Engineer: What surface does this minibinder cover on its target, uridine kinase from Tissierellia?

The target sequence is: MLITLDGFSGSGKSTLAKKLEREIPGIRVIKADDFFYQRGEKRDKRAGNFNVRRFIKEVTPQIKRGSGFFIRAYDCRSGKFFKKWIPEGNITILEGSYTSTPSLDSYRDLGFFVNCDRREREIRVKSREGDNYLNFLNRWFKDEYNFEIKFRTYKNSIIVNNYNELRDYICGEKLLKIKNLQVR

The 94-residue starting design is: DRDRRSLDVDFLSDTRARVELRENGRTRRGTVPAKLFELPNDRTVRIFFFDGRFFYIFIRKLDDGIYLFVIVAGGEKYEVTTPFDGRTLRYTNN

Structure prediction before any mutation:
């Protein structure tokens, strides 16, 4: 089972994915950041900096098996690949911006988008990027927004505001809480 | 009523659904491919693309013959608790 967890930069999607993996047996996480394009590599226009074709080729055949496997993770800072172990699991979460790309539609079983106020996202990015923050806002936020408009990501995804909502969709233990406390 | 919404889904098979959507005074009908997946805690999700958007329908048995449906589409979420025979879901907002 392949689940995508998308969201704009600074939305907290990585934290939510890590918490799911830690708390829910059978969940494993793959980061879209491990599949960034190499420097100088010709980009496919369909998924920003996410090399979706490499993910499809190298990862999607392995997901069905449920067993653990290695991926070739790309470290964009060093420009090098390294092996990363992905443990066994029945539910694979691909976490990252642009994971709602239509190029994954035939592979994606569930698509989530983390809702987060732009101001909150800006604060998190500023804390993370320091002096480079304005360049990040002017480039990455615009690119992410244009992607969402082009592919209708928000309209086509299950919107979640927090961990409990995301967990409840996947695990189902608390669906009745959505209505109110007095449900049977 | 122009504000009334209804969704009727016949799950014809594990791979197909017949859909009737009434929304904004308009009715749309069609048969579409529909995925079926099992989720933890004896839940099922059905997924289809219809009228320009994905529909995610989470299905959980509550009691003998009674099911909870959580319908997610177009950035909106709806719930209905109803008898379900394994095939036909009917939802209306009133």
């Amino acid at each position: 089972m392949l689940i995508t967890l998308d969201g704009f930069s600074g939305s907290g999607k990585s934290t939510l994915a890590k918490k799911l993996e830690r708390e829910i047996p059978g969940i494993r996480v793959i980061k879209a950041d491990d599949f960034f394009y190499q420097r100088g590599e010709k980009r496919d226009k369909r998924a920003g900096n996410f090399n979706v074709r490499r993910f499809i080729k190298e990862v999607t055949p392995q997901i069905k098996r449920g067993s653990g496997f290695f991926i070739r993770a790309y470290d964009c800072r060093s420009g090098k690949f390294f092996k990363k172990w992905i443990p066994e699991g029945n539910i694979t979460i691909l976490e990252g911006s642009y994971t709602s790309t239509p190029s994954l539609d035939s592979y994606r079983d569930l698509g989530f988008f983390v809702n987060c106020d732009r101001r909150e996202r800006e604060i998190r990015v500023k804390s993370r990027e320091g002096d480079n923050y304005l360049n990040f806002l002017n480039r990455w936020f615009k690119d992410e927004y244009n992607f969402e408009i082009k592919f209708r990501t928000y309209k086509n995804s299950i919107i979640v505001n927090n961990y409990n909502e995301l967990r409840d969709y996947i695990c189902g233990e608390k669906l009745l809480k959505i209505k109110n406390l007095q449900v049977r | 009523d122009r504000d009334r919404r209804s969704l009727d889904v016949d799950f014809l098979s594990d791979t197909r659904a017949r859909v009737e959507l009434r929304e904004n005074g308009r009715t749309r009908r069609g048969t579409v491919p529909a995925k079926l997946f099992e989720l933890p805690n004896d839940r099922t999700v059905r997924i289809f693309f219809f009228d320009g958007r994905f529909f995610y329908i989470f299905i959980r048995k509550l009691d003998d013959g009674i099911y909870l449906f959580v319908i997610v589409a177009g950035g909106e979420k709806y719930e209905v608790t109803t008898p379900f025979d394994g095939r036909t879901l009917r939802y209306t907002n009133n």

Analyst: It covers a patch where strands, helices and loops meet. Target M1, I91, L110, I158 and Y169 offer nonpolar surface, bordered by charged residues and exposed backbone. The binder lies against it mainly with its strands. All the structures and outcomes here are model predictions, with no experimental test behind them.

Engineer: Call the best design at any point the parent. What do F54R in strand 6 and K77R in strand 8 do in the first trial?

Analyst: Predicted affinity increases, and this becomes the parent. F54 rests against target N156; R54 keeps that contact and adds a backbone hydrogen bond there and a salt bridge to target D105, despite the like charge of target R108 nearby. K77 only grazes target Y169, whereas R77 hydrogen-bonds to it. Binder K35 loses its bond to the target R108 backbone. Either change could account for the gain.

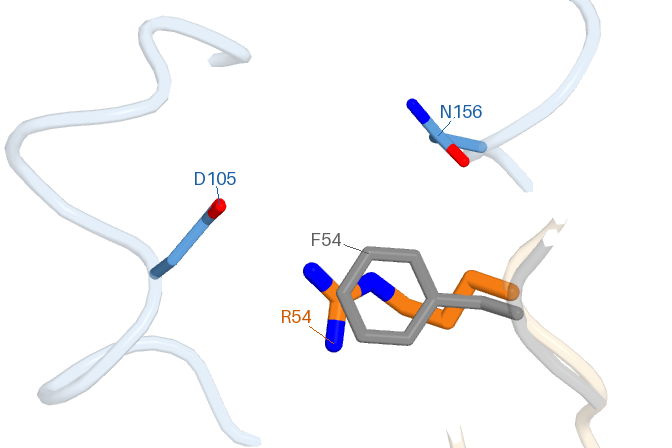
F54R beside target D105 and N156, with the old side chain gray, the new one orange and target residues blue. Throughout, dashed lines are the polar contacts of just the one model drawn; the text counts only contacts that most of the models share.

Engineer: What about L39I, in strand 4?

Analyst: It outperforms the parent in silico and is carried forward. Both isomers lean on target M1, so that contact doesn't explain it. Nearby, binder F37 reaches target L110 and binder K35 regains its bond, while some other contacts disappear. Branching closer to the backbone may seat the strand differently.

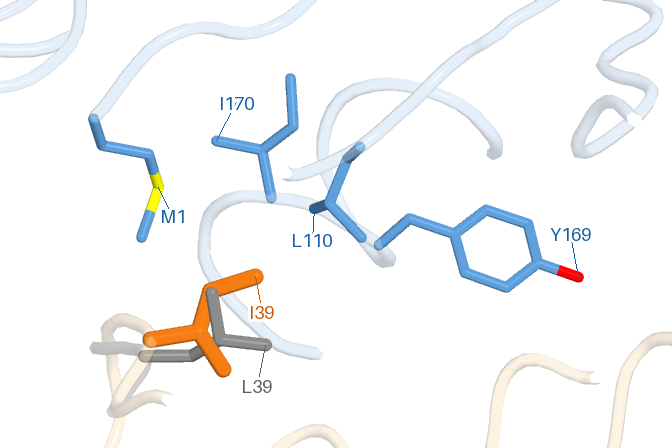
L39I with target M1, L110, Y169 and I170.

Engineer: And Y56G, in strand 6?

Analyst: Predicted affinity decreases sharply, so Y56 stays. The tyrosine lies against target L110, S157 and I158 and hydrogen-bonds to the target N156 backbone. With glycine, the binder cannot be placed reliably. Removing the ring probably empties the middle of the interface, and glycine may also loosen the strand.

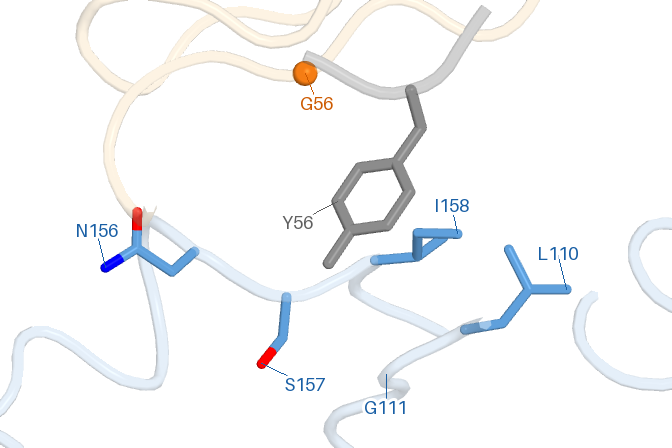
Y56G laid onto the parent's pose, near target L110, N156 and I158.

Engineer: How does the loop change P40V fare with R43L in strand 5?

Analyst: The pair underperforms by a wide margin in silico and is dropped. P40 sits against target I91, while valine only brushes target I170 and C171. R43 hydrogen-bonds to the backbone of target D168, Y169 and I170; leucine touches target L175 but has no side-chain donor. Losing those bonds is a plausible cost, though the changes aren't separated.

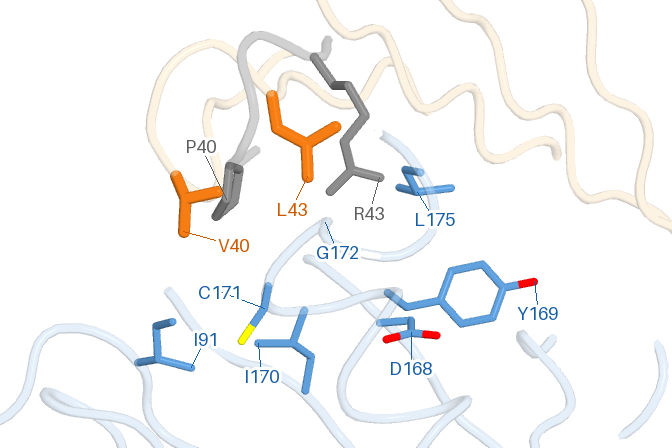
R43L and P40V with target I91, D168 through G172, and L175.

Engineer: Suppose I39L is combined with K61R in strand 6?

Analyst: That underperforms in silico, leaving the parent in place. Binder position 61 makes no lasting target contact either way. L39 still meets target M1, but binder F37 loses target L110. Although other contacts return, the result agrees with the earlier preference for isoleucine.

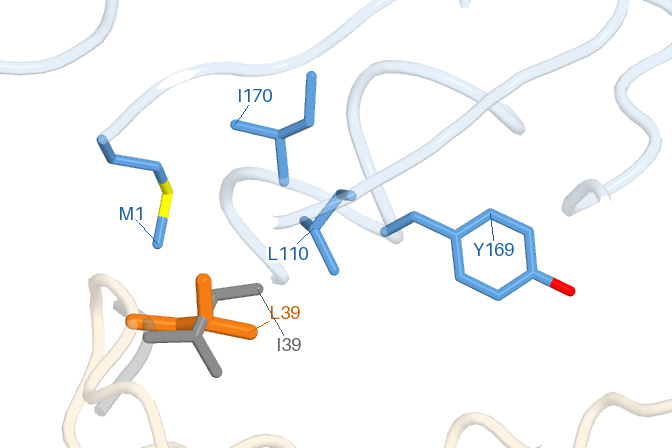
I39L among target M1, L110, Y169 and I170.

Engineer: What does Y56A give?

Analyst: A decrease in predicted affinity, so it isn't kept. Alanine hardly reaches target L110 and I158 and cannot make the tyrosine's hydrogen bond. The binder also shifts, suggesting that a methyl group is too small to hold its position.

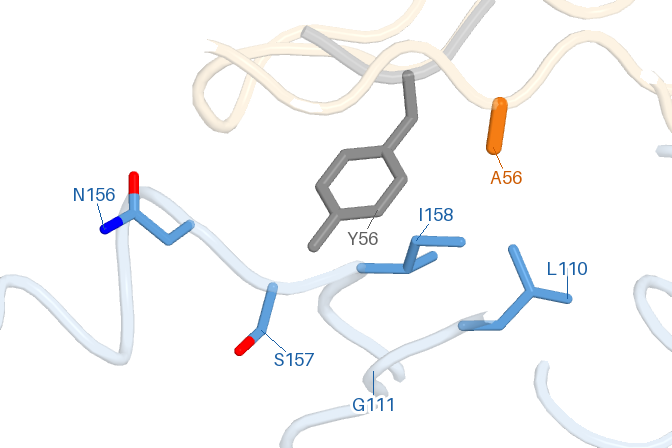
Y56A beside target L110, N156 and I158.

Engineer: How about P40R with R77H?

Analyst: Predicted affinity decreases greatly, and neither is retained. R40 keeps the proline's contact with target I91 and bonds to the target P25 backbone, but binder R43 loses its bonds to target Y169 and I170. The shorter H77 also gives up the bond to target Y169. One new bond can come with several losses elsewhere.

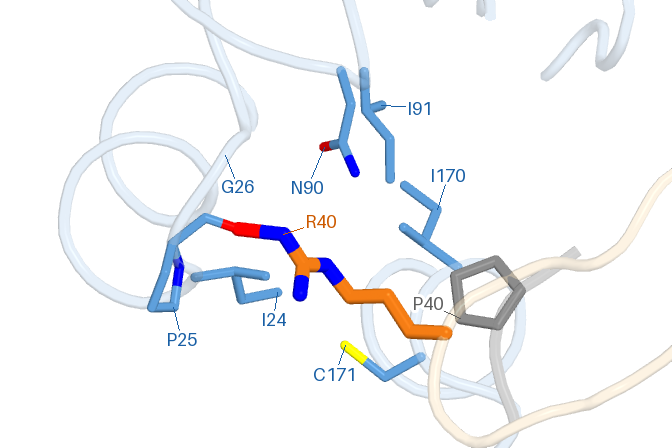
P40R near target P25, I91, I170 and C171.

Engineer: What happens with F37R in strand 4 and I47M in strand 5?

Analyst: This design outperforms the parent in silico and replaces it. Like the phenylalanine, R37 lies along target M1 and D109, but it also forms a salt bridge with that aspartate. M47 settles against target D109, which I47 only skims. Binder Y56 switches its backbone partner from target N156 to G111. Charge pairing and closer packing could both contribute.

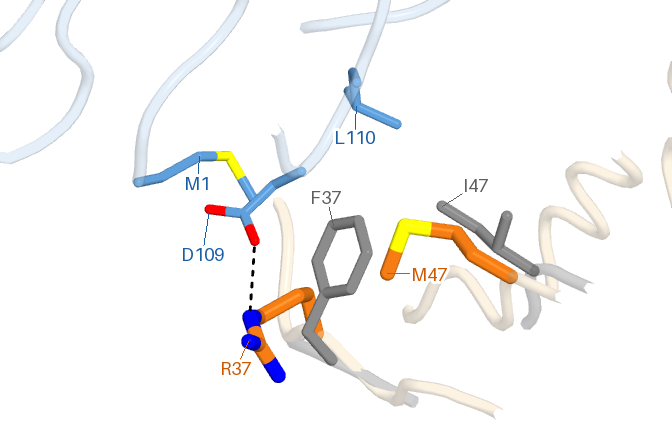
F37R and I47M with target M1, D109 and L110.

Engineer: From that parent, what do R43M and R54N do?

Analyst: They decrease predicted affinity, so both arginines remain. M43 rests on target G172 and L175 instead of bonding to the backbone of target Y169 and I170. N54 bonds to the target N156 backbone, but, being neutral, cannot form the salt bridge to target D105. Either polar loss might matter.

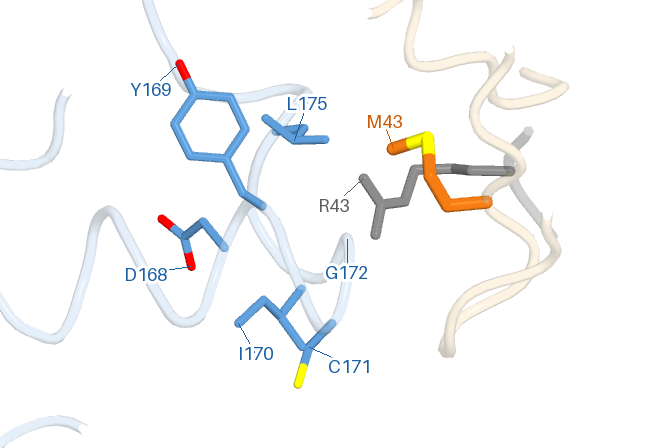
R43M beside target D168 through G172 and L175.

Engineer: And the trial with Y56P?

Analyst: It underperforms in silico and is set aside. Proline keeps contact with target I158 but loses target L110 and the bond to target G111. Binder R54 also loses its backbone bond to target N156, perhaps because proline fits poorly in a strand.

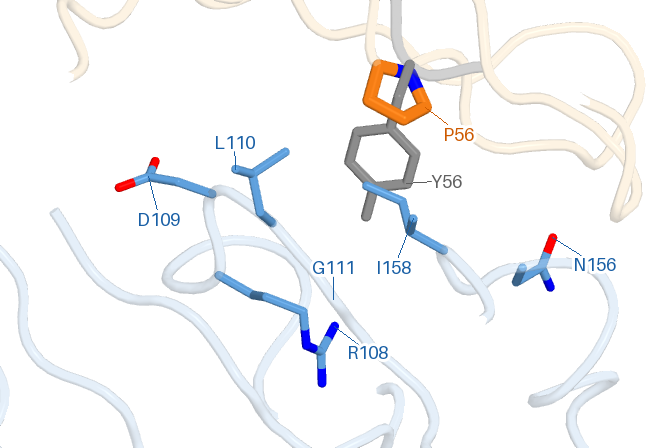
Y56P with target L110, G111, N156 and I158.

Engineer: What comes of R54H together with V72S in strand 7?

Analyst: A large decrease in predicted affinity; the parent stands. H54 lacks the salt bridge to target D105 and scarcely meets target N156. V72 covers target I158 and Y169, whereas the small, polar serine only grazes the isoleucine. The binder shifts, possibly because a charged and a nonpolar contact weaken together.

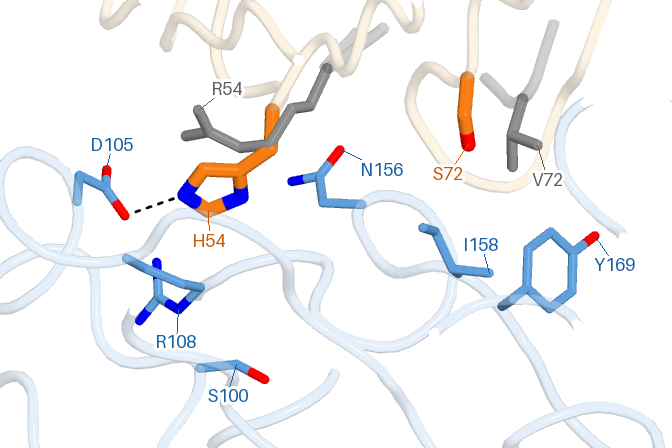
R54H and V72S near target D105, N156, I158 and Y169.

Engineer: How does R43N do alongside V70A in strand 7?

Analyst: The variant heavily underperforms in silico and is discarded. N43 bonds to the backbone of target G172 in place of target Y169 and I170, and A70 loses the valine's contact with target L175. The binder moves, with its P40 and V72 leaving their partners, so the cost may extend beyond the changed positions.

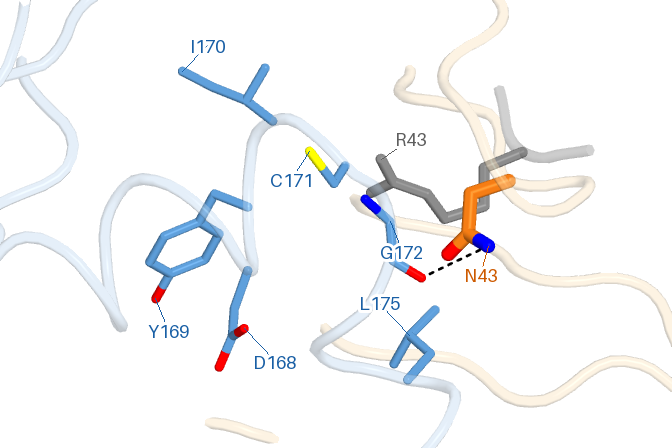
R43N with target D168 through G172 and L175.

Engineer: What about Y56V and L62D, both in strand 6?

Analyst: Predicted affinity decreases, and the parent is unchanged. Binder position 62 has no stable target contact before or after. Valine suits a strand and touches target I158, but misses target L110 and G111, while binder R54 loses target N156. Strand preference alone seems no substitute for the tyrosine's reach, although L62D could contribute.

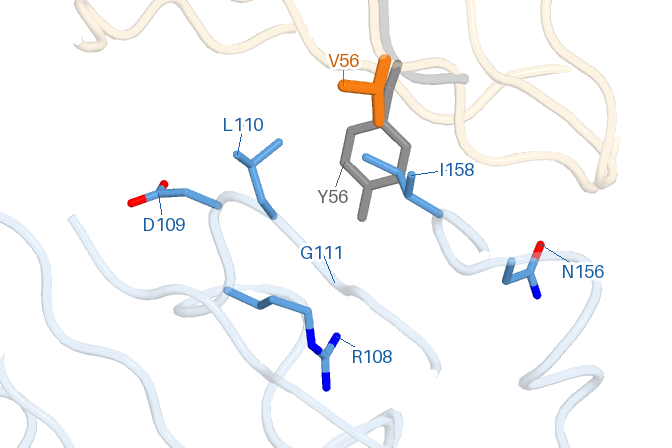
Y56V among target L110, G111, N156 and I158.

Engineer: And P40F with R60E in strand 6?

Analyst: Together they underperform in silico, so neither goes forward. F40 lies on target I170 and C171, leaving the proline's partner, target I91. E60 trades the arginine's contact with target L176 for a salt bridge to target K174. Binder R43 loses its bond to target I170, perhaps crowded by the new ring.

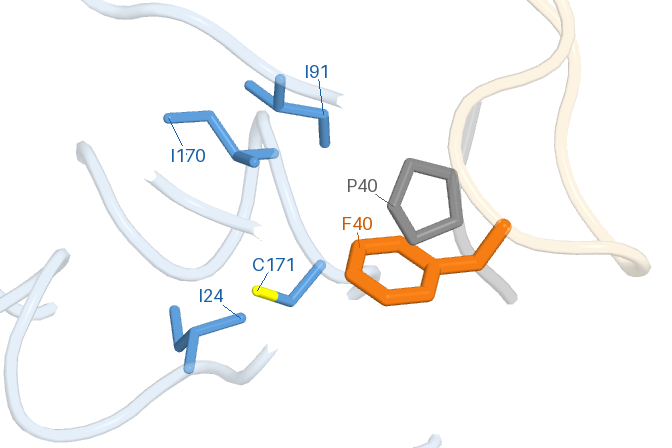
P40F beside target I24, I91, I170 and C171.

Engineer: What is the result of R43H with the loop change G75L?

Analyst: Predicted affinity decreases steeply, and both are rejected. H43 bonds to the target G172 backbone, giving up target Y169 and I170. L75 touches target Y154 but loses the glycine's backbone-to-backbone bond with target K155. Glycine may permit a loop shape that leucine resists, though its share is unknown.

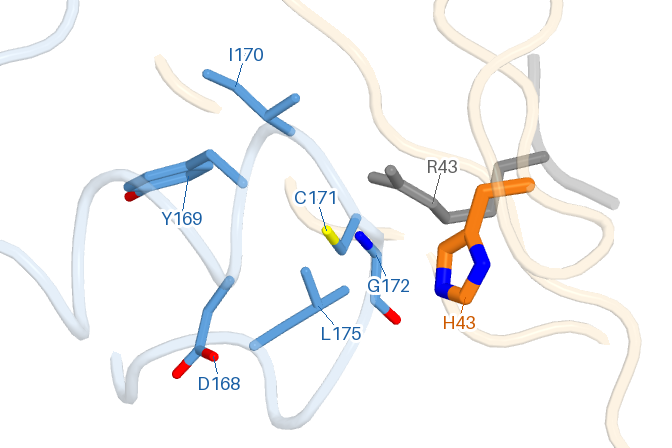
R43H near target D168 through G172 and L175.

Engineer: How do R43F and M47I compare with the parent?

Analyst: They underperform it in silico and aren't adopted. F43 covers target G172 and L175, but its ring cannot replace the arginine's hydrogen bonds. I47 makes only glancing contact with target D109, where methionine fits closely. Both losses are plausible causes.

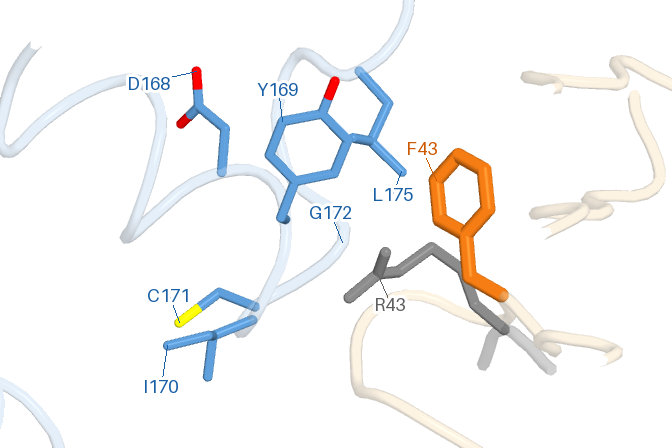
R43F alongside target D168 through G172 and L175.

Engineer: What if Y56A comes with R77W?

Analyst: The decrease in predicted affinity is large, and the parent is retained. There, Y56 engages target L110, G111 and I158, and R77 bonds to target Y169. The variant has no dependable placement, so its contacts can't be read. Y56A alone costs less on an earlier parent, hinting that R77W adds to the loss.

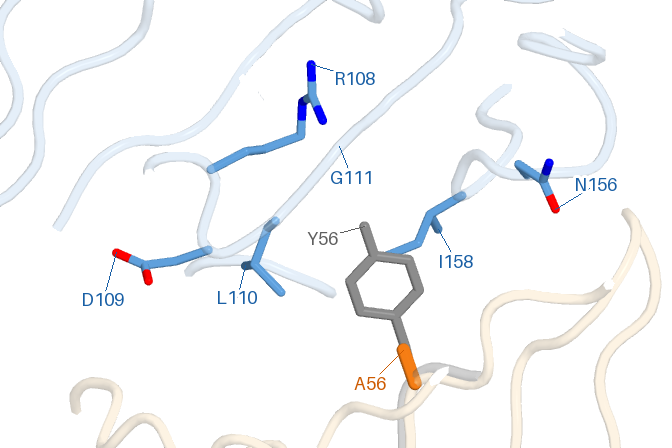
Y56A laid onto the parent's pose, with target L110, G111 and I158.

Engineer: And I39N with F58L in strand 6?

Analyst: That pair underperforms severely in silico and is dropped. In the parent, I39 meets target M1, and F58 spans target L110, I158 and Y169. No trustworthy arrangement emerges for the variant. A polar residue and a smaller side chain probably cover this nonpolar patch poorly, but their effects can't be separated.

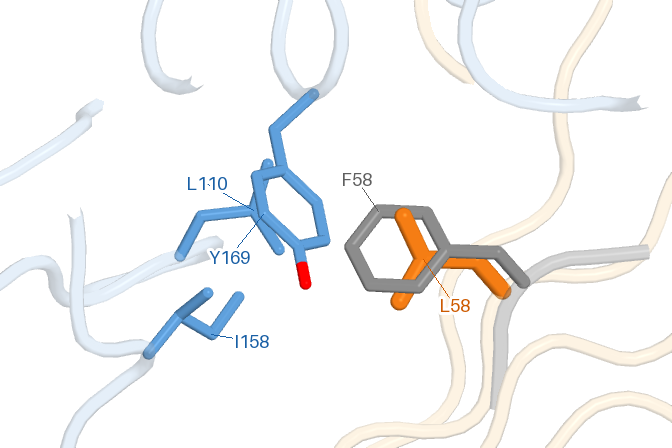
F58L with target L110, I158 and Y169.

Engineer: Which design is best overall?

Analyst: The one carrying F37R, L39I, I47M, F54R and K77R. It far outperforms the starting design in silico, and its interface is predicted with confidence.

Its sequence is: DRDRRSLDVDFLSDTRARVELRENGRTRRGTVPAKLREIPNDRTVRMFFFDGRRFYIFIRKLDDGIYLFVIVAGGERYEVTTPFDGRTLRYTNN

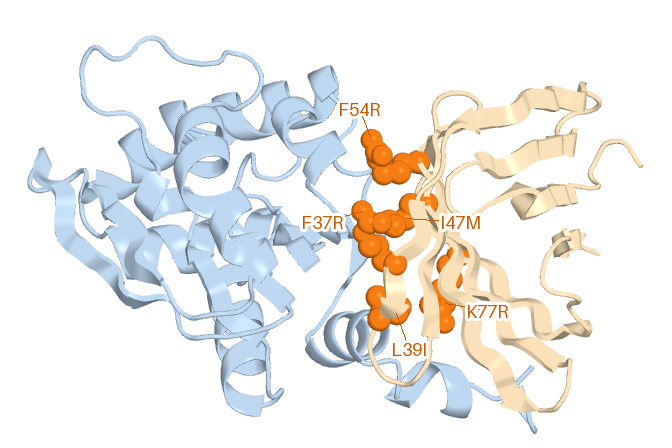
The whole final complex, with the target pale blue, the binder pale orange and side chains that differ from the start as orange spheres.

Engineer: So what does this target want from a binder?

Analyst: The predictions favor an aromatic center, binder Y56 and F58, over target L110 and I158, flanked by nonpolar binder I39, V70 and V72. The clearest evidence is for tyrosine at 56 and isoleucine over leucine at 39, since single changes isolate them.

Around that center, they favor long side chains with specific partners: binder R37 and M47 at target D109, binder R54 at target D105, binder R77 at target Y169, and binder R43 at the backbone of target Y169 and I170. In the binder's loops, they favor keeping P40 and G75. These preferences come from paired changes, so each is less certain.

They argue against shrinking binder position 56, replacing the arginines at 43, 54 or 77, and accepting a new contact at the expense of established hydrogen bonds to the target's backbone.